A phenylalanine closes the chain of the target, an AMMECR1 domain-containing protein from an Atribacteria bacterium, and sits on a strand at the site where a nanobody is modelled to bind.

Target sequence: MKAKEESAYVRLARETVENYIKHGKIITPPLGLPEEMTNQKAGAFVSIKKFGNLRGCIGTFMPTQENIAQEIIKNAISAAVDDPRFSPVTVSELGDLIIFSSLF

Starting nanobody: EVQLVESGGGLVQPGGSLRLSCAASDYTYDLDIMGWYRQAPGKGREFVAAISLSGETGYADSVKGRFTISRDNSKNTVYLQMNSLRAEDTAVYYCAALSIDDDLRRYWGQGTQVTVSS

In silico complex, binder last:
Amino acid sequence: MKAKEESAYVRLARETVENYIKHGKIITPPLGLPEEMTNQKAGAFVSIKKFGNLRGCIGTFMPTQENIAQEIIKNAISAAVDDPRFSPVTVSELGDLIIFSSLF
Amino acid sequence: EVQLVESGGGLVQPGGSLRLSCAASDYTYDLDIMGWYRQAPGKGREFVAAISLSGETGYADSVKGRFTISRDNSKNTVYLQMNSLRAEDTAVYYCAALSIDDDLRRYWGQGTQVTVSS
């Protein structure tokens, strides 16, 4: 049985966090995303866990960006480095993170 | 599994008021965000309002100032007070909830009809 693939939302959030933490780079939406992610607006949440515990979670109730992909990119960075409950994620932590993303 | 049950929909004249309720049951995790979407015939589902466990709220521009969302955390119940209703508010209203501890799983109710008509 093939393992369940990550959703396109989760994959985008993970790629965003990794690029930002490793390289200080804010990625643009990659090619091949579902059309809705580049053609529609929505609020979105990104949650980061480490060893089963919350490490950061930021989201928006309403769209603040041009599309869902940009909403996720912005909130993924914020969950990693701008959640006031936690220190910024470090490079050494990346391999231990589990990332979730969903629309609201 | 979490179930969301809406109530309070109905027929009301323009300018009138309704109060929607949505009660959650069978939950094992906190429902960190609860809120409302609506869908008019022939249109997509649109955001109306949301409220967090800590009481932070958000409203669509089209309802701001007329609708008020609140919640009773002890009952995992969310309310939408709808005042100054207009014909364009006619829609099926869906309760929605999101749980951070359930890995951002989103839950939907079955919907309640609100009709604003003379």

Residues are numbered sequentially along each chain, without an antibody numbering scheme. All structures and outcomes here are computed predictions, and none has been checked by experiment.

That phenylalanine, target F104, is surrounded by binder I33 in CDR1, framework Y37 and F47, A50 in CDR2, and L98 and R106 in CDR3. Binder I33 also meets target F45 and F61, while CDR3 reaches along the strands to target K49. Every replacement is in the binder, and each mutant is built on and compared with the reference, the best design so far.

What does Y59→F/R106→D do to the starting design? Predicted affinity falls sharply. In CDR2, either ring at binder position 59 only grazes target M62. In CDR3, R106 hydrogen-bonds to the backbone of target L103 and F104 and lies against both, whereas aspartate keeps no lasting contact. Losing this long hydrogen-bond donor is the likelier cause, though the replacements are not separated.

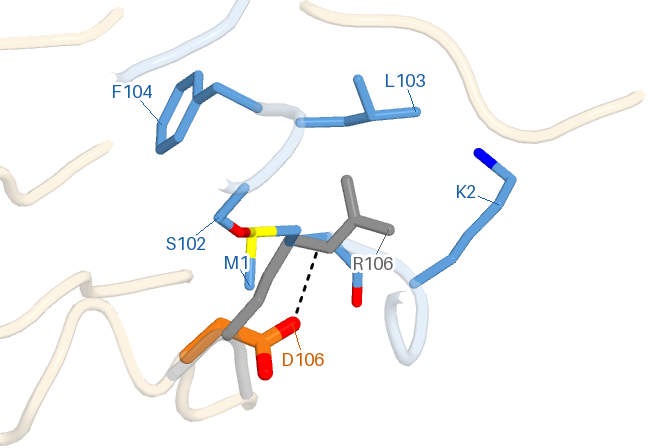
R106→D near target L103 and F104, with the old side chain in gray, the new one in orange and target residues in blue. Dashes in these pictures mark polar contacts in a single prediction; only those that persist from model to model count as bonds in the text.

How does L98→M fare in CDR3? It is predicted to bind better and becomes the reference. Leucine touches target F104, while methionine reaches both F104 and F45. Its longer, flexible, nonpolar side chain probably fills the space between the two rings more fully.

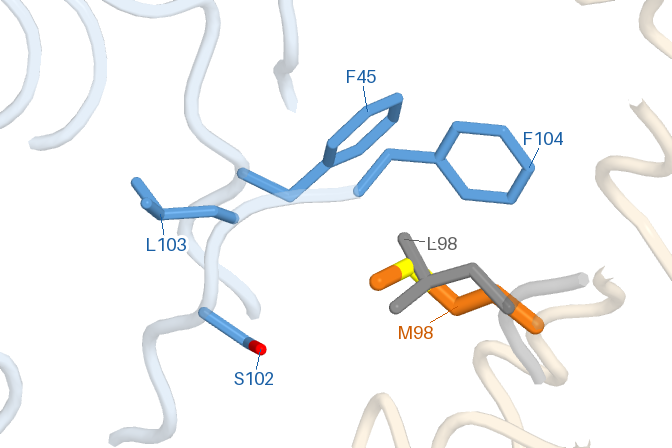
L98→M with target F45, S102, L103 and F104.

What comes of A50→S/Y59→F/A97→F? This is a far poorer predicted binder, with no reliable pose. In the reference, binder A50 rests against target F61 and F104, while Y59 skims target M62 and A97, in CDR3, skims target F104. A hydroxyl between the rings or added bulk at position 97 could be responsible, but neither is tested alone.

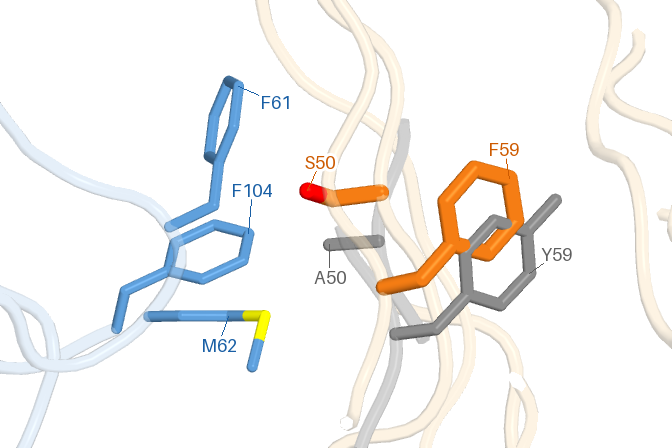
A50→S and Y59→F near target F61, M62 and F104.

Does E56→R/D101→E make a difference? Predicted affinity is about unchanged, so the reference stays. In CDR2, arginine lies against target F61, which glutamate hardly reaches, but this brings no net gain. Binder position 101 in CDR3 bonds to target K49 through its backbone, which either acid can do.

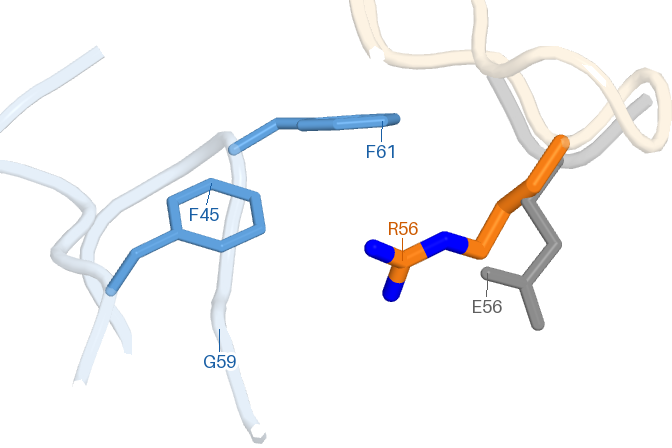
E56→R with target F45, G59 and F61.

What is the effect of I33→V/D101→E/D103→N? The mutant is predicted to strengthen binding, and all three replacements are carried forward. The smaller valine still meets target F45, F61 and F104, and binder E101 retains the backbone bond to target K49. In CDR3, N103 trades aspartate's salt bridge with that lysine for a neutral hydrogen bond and stays against target F100. These similar contacts do not explain the gain.

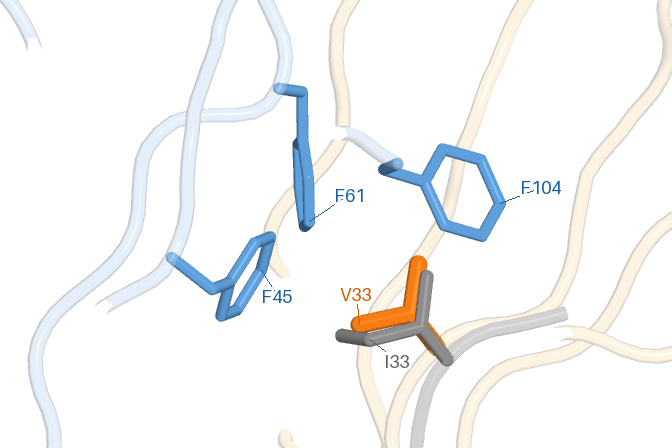
I33→V with target F45, F61 and F104.

How does CDR3 respond to L104→R/R106→N? The pair is predicted to be severely damaging, and the mutant cannot be placed with confidence. Binder L104 nestles among target F45, V46, S47, F100 and S101, and R106 holds target F104. A charge in place of the first and a shorter side chain at the second may disturb both attachments.

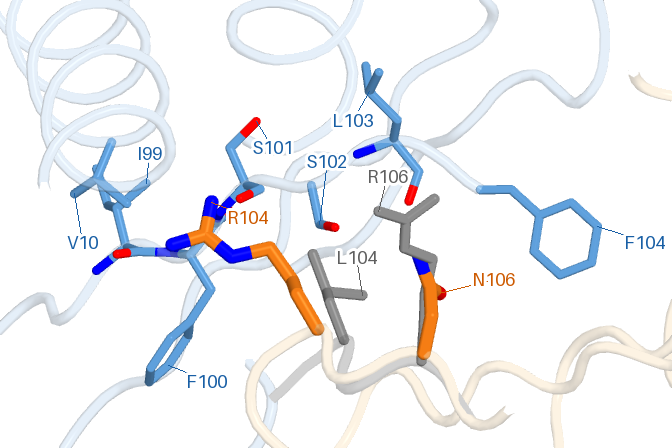
L104→R/R106→N overlaid on the reference pose, near target F100, S101, S102, L103 and F104.

And L104→R by itself? It is predicted to bind much worse. Arginine gives up leucine's contacts and rests on target S102 as the nanobody shifts. Binder D30 gains a salt bridge to target K49, and S52 and I100 reach target F45, but V33 and Y37 lose target F104. In this background, the new contacts apparently cannot replace those lost.

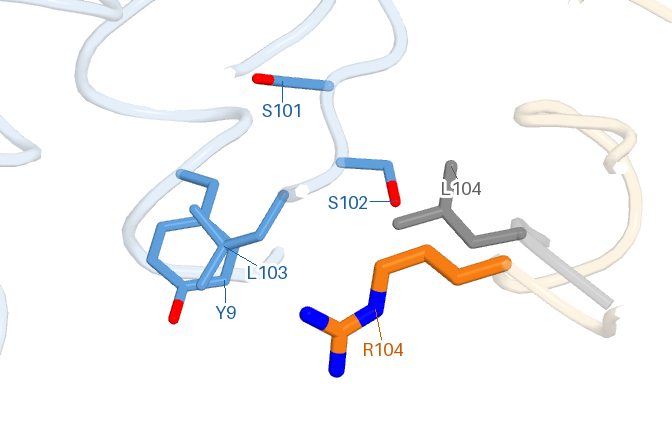
L104→R near target Y9, S101, S102 and L103, with the old binder overlaid on the new pose.

What happens with T57→I/R106→K? It is predicted to be tolerated, with no real gain, and is not kept. Either residue at binder position 57 in CDR2 only brushes target F61. Lysine stays against target F104 and bonds to the backbone of target L103 instead of F104, suggesting that another long, positive side chain can serve here.

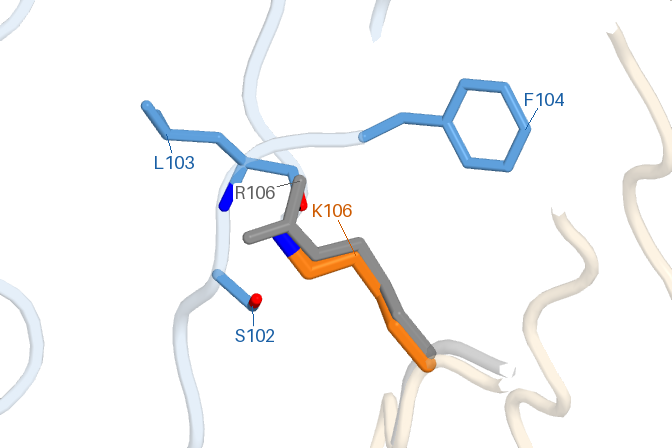
R106→K with target S102, L103 and F104.

Where does S52→N/L104→P lead? Predicted affinity drops steeply, and no dependable pose emerges. Binder S52 in CDR2 is only at the fringe of target F61, whereas L104 lies extensively on the strands. Proline shortens that reach and constrains the backbone, making it the stronger suspect, although asparagine may contribute.

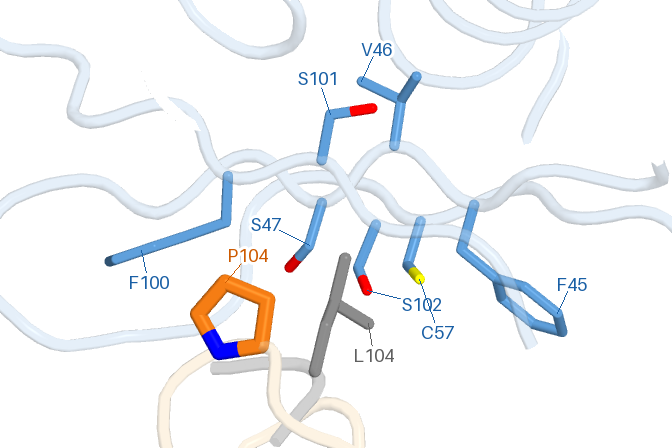
L104→P overlaid on the reference pose, near target F45, V46, S47, F100 and S101.

What about E56→R/T57→I/M98→L? Predicted binding is much the same, and the reference stands. Binder R56 stays on target F61 like the glutamate it replaces and adds a hydrogen bond to the backbone of target G59, while I57 remains peripheral. Leucine now touches both target F45 and F104, as methionine does. Binder F47 also reaches target F61, and R106 bonds to target L103. Small gains and losses may cancel.

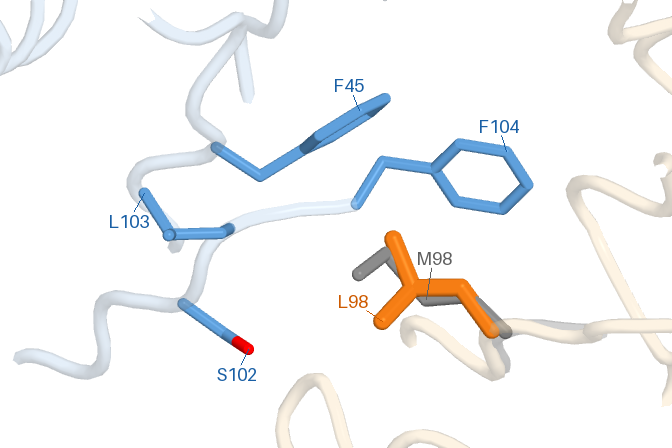
M98→L with target F45, S102, L103 and F104.

What does E56→R/L104→R produce? A better predicted binder, which becomes the reference. Binder R56 again bonds to the backbone of target G59 and lies on F61. Binder R104 abandons leucine's contacts and uses its backbone to hydrogen-bond with target S102 and L103. Binder M98 gains those two residues as well, and F47 gains target F61. Meanwhile, binder I100 leaves target C57, and E101 and N103 lose their earlier hydrogen bonds to target K49.

Since L104→R alone is predicted to be very damaging, its effect depends on R56. One interpretation is that R56 steadies the nanobody while CDR3 settles into a new pairing with the target's last strand.

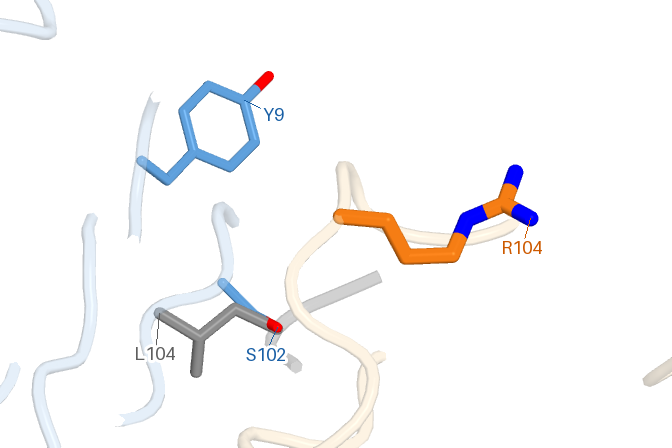
L104→R near target Y9 and S102, with the old binder overlaid on the new pose.

How does R56→L/S99→K compare? It is predicted to weaken binding greatly. Leucine still touches target F61, but its side chain cannot hydrogen-bond to target G59. In CDR3, S99 has a backbone bond to target S102, whereas lysine makes no stable contact. The pose shifts, bringing binder S52 to target F45 and I100 to target S101 and S102, and pulling V33 and Y37 off target F104. The resemblance to L104→R alone fits a steadying role for R56, though K99 may share the blame.

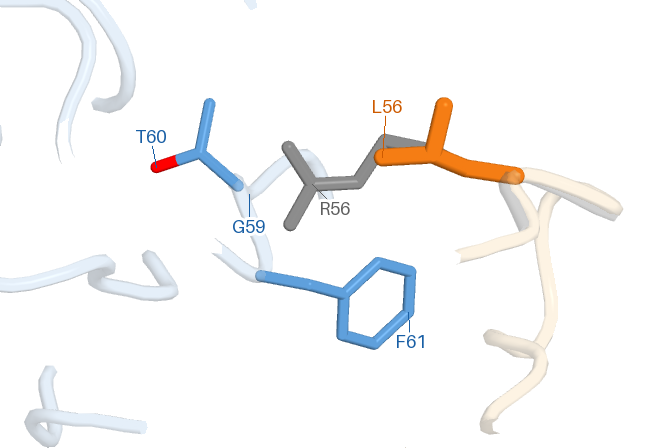
R56→L near target G59, T60 and F61, with the old binder overlaid on the new pose.

What follows from S52→I/R56→L/R104→K? The mutant is predicted to bind far worse and has no trustworthy pose. Binder S52 now lies against target F61, where isoleucine might crowd the ring, and leucine removes the side chain that bonds to target G59. Lysine preserves the charge at binder position 104, but its own effect cannot be separated.

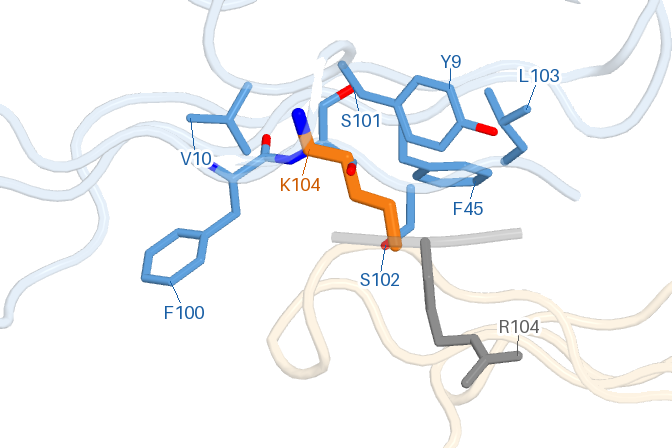
R104→K overlaid on the reference pose, near target Y9, F100, S101, S102 and L103.

What is the result of E101→S alone? Predicted affinity plunges, leaving the pose uncertain. In the current reference, binder E101 forms a salt bridge with target K49 and lies against target F100. Serine has neither the charge nor the length, so these contacts probably help anchor the rearranged loop.

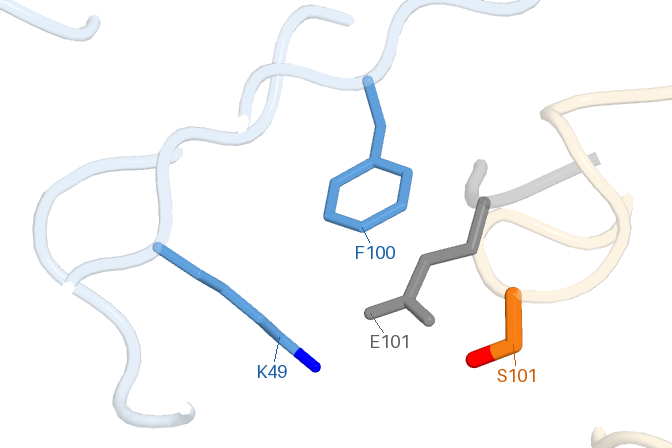
E101→S overlaid on the reference pose, with target K49 and F100.

How do M98→L/R106→Q work together? They are predicted to be highly damaging, with no convincing placement of the nanobody. Binder M98 now spans target F45, S102, L103 and F104, while R106 pairs backbone to backbone with target L103 and bonds to and covers F104. Branched leucine and neutral glutamine may each fit this strand end less well.

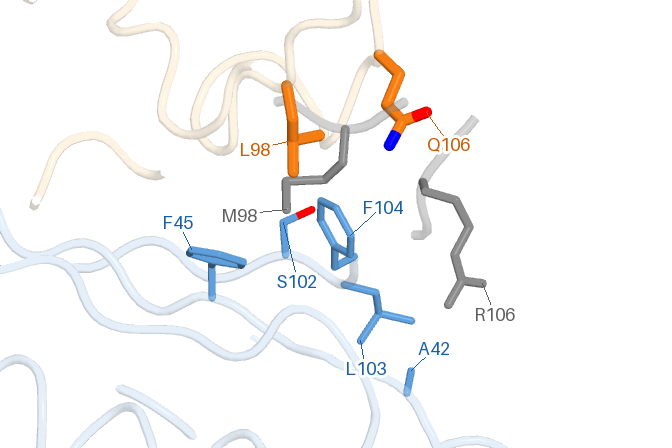
M98→L/R106→Q near target F45, S102, L103 and F104.

What is expected of R56→S/E101→P/R106→V? It is a much poorer predicted binder, lacking a settled pose. The mutant removes the charged side chains that engage target G59, K49 and F104, respectively, and proline also restricts CDR3. Losing glutamate could be enough, judging by E101→S.

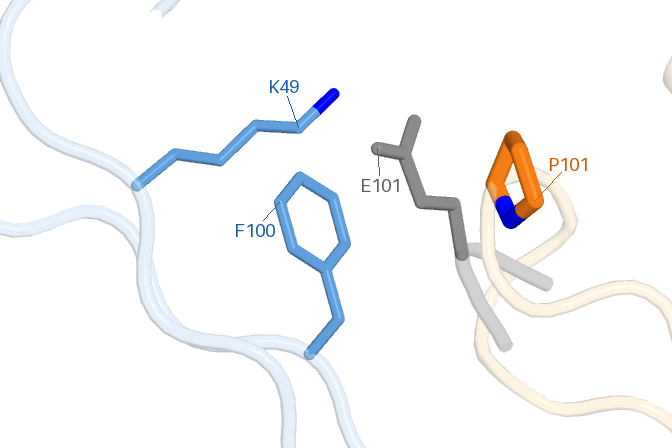
E101→P overlaid on the reference pose, with target K49 and F100.

How does V33→F/E101→I/R104→Q turn out? Predicted binding is far weaker, and no pose is well supported. A phenylalanine may overfill valine's place among target F45, F61 and F104. Isoleucine cannot form a salt bridge with target K49, and glutamine alters the residue that pairs with target S102 and L103. Any of the three could contribute.

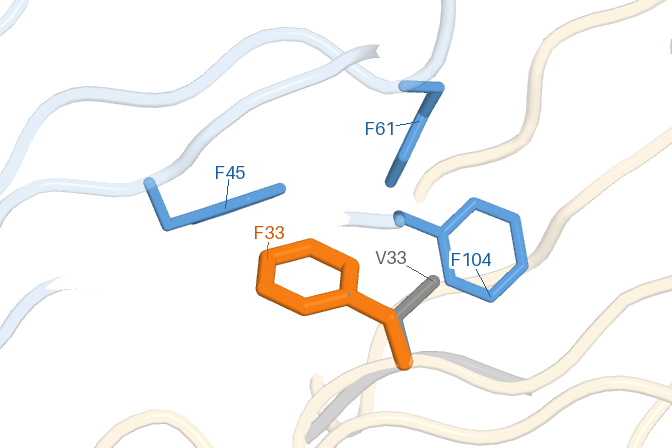
V33→F overlaid on the reference pose, with target F45, F61 and F104.

What does R104→N do on its own? Predicted affinity falls a long way, and the pose is unresolved. Binder R104 bonds to target S102 and L103 through backbone atoms that asparagine also has, so the contacts do not explain this. Arginine may favor the loop shape that the pairing needs.

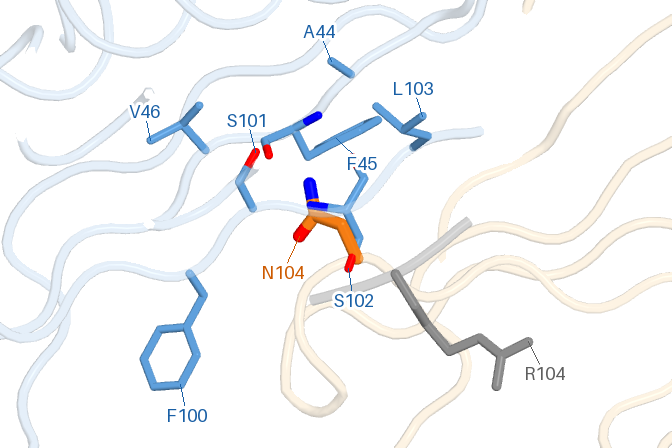
R104→N overlaid on the reference pose, near target F45, F100, S101, S102 and L103.

What is the outcome of S52→A/M98→L/R106→K? It is predicted to bind much worse. Alanine only grazes target F45 and F61, leucine keeps just target F104, and lysine touches that ring without arginine's hydrogen bonds. Binder I100 gains target S47 and S101, but Y37 and A96 lose target F104. Both M98→L and R106→K appear in mutants predicted to be tolerated earlier, so the rearranged loop may be more demanding, or the combination with alanine may be at fault.

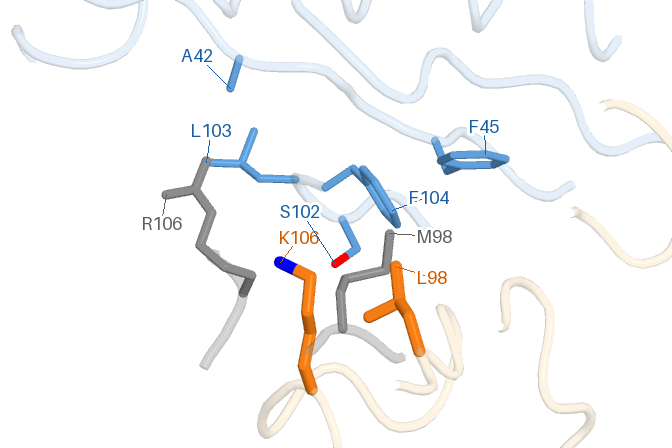
M98→L/R106→K near target F45, S102, L103 and F104.

The best design overall carries I33→V/E56→R/L98→M/D101→E/D103→N/L104→R. It has a confidently modelled interface and is predicted to bind far better than the start.

Final nanobody: EVQLVESGGGLVQPGGSLRLSCAASDYTYDLDVMGWYRQAPGKGREFVAAISLSGRTGYADSVKGRFTISRDNSKNTVYLQMNSLRAEDTAVYYCAAMSIEDNRRRYWGQGTQVTVSS

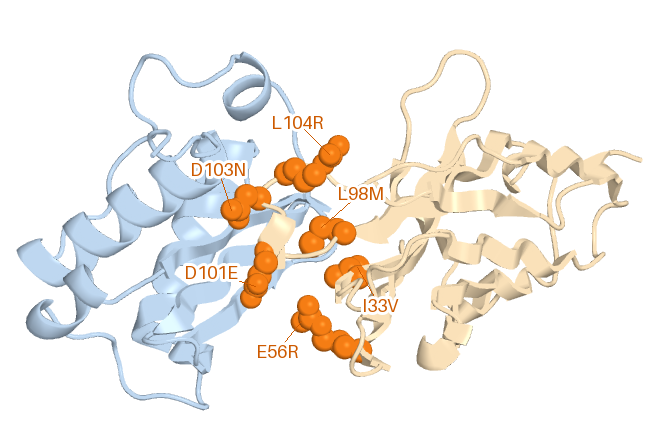
The whole final complex, with the target in pale blue, the binder in pale orange and side chains that differ from the start as orange spheres.

Against this target, the predictions favor a close nonpolar fit around its F45, F61 and F104. The binder supplies this with compact V33 and A50, aromatic Y37 and F47, and flexible M98. They also favor a long, positive donor at binder position 106, preferably arginine, for the target's terminal backbone, and glutamate at binder position 101 for target K49. Binder R56, bonded to target G59, and R104, paired with target S102 and L103, are favored together. In the final model, binder S99, I100 and N103 add backbone bonds to target S102, and R105 forms a salt bridge with target E36.

The predictions argue against R104 without R56, against shortening or neutralizing the final design's charged side chains at 101 and 104, and against shifts that pull binder Y37 off target F104. With less certainty, because the replacements come in groups, they also discourage short or acidic residues at binder position 106 and extra bulk beside the target's aromatic rings.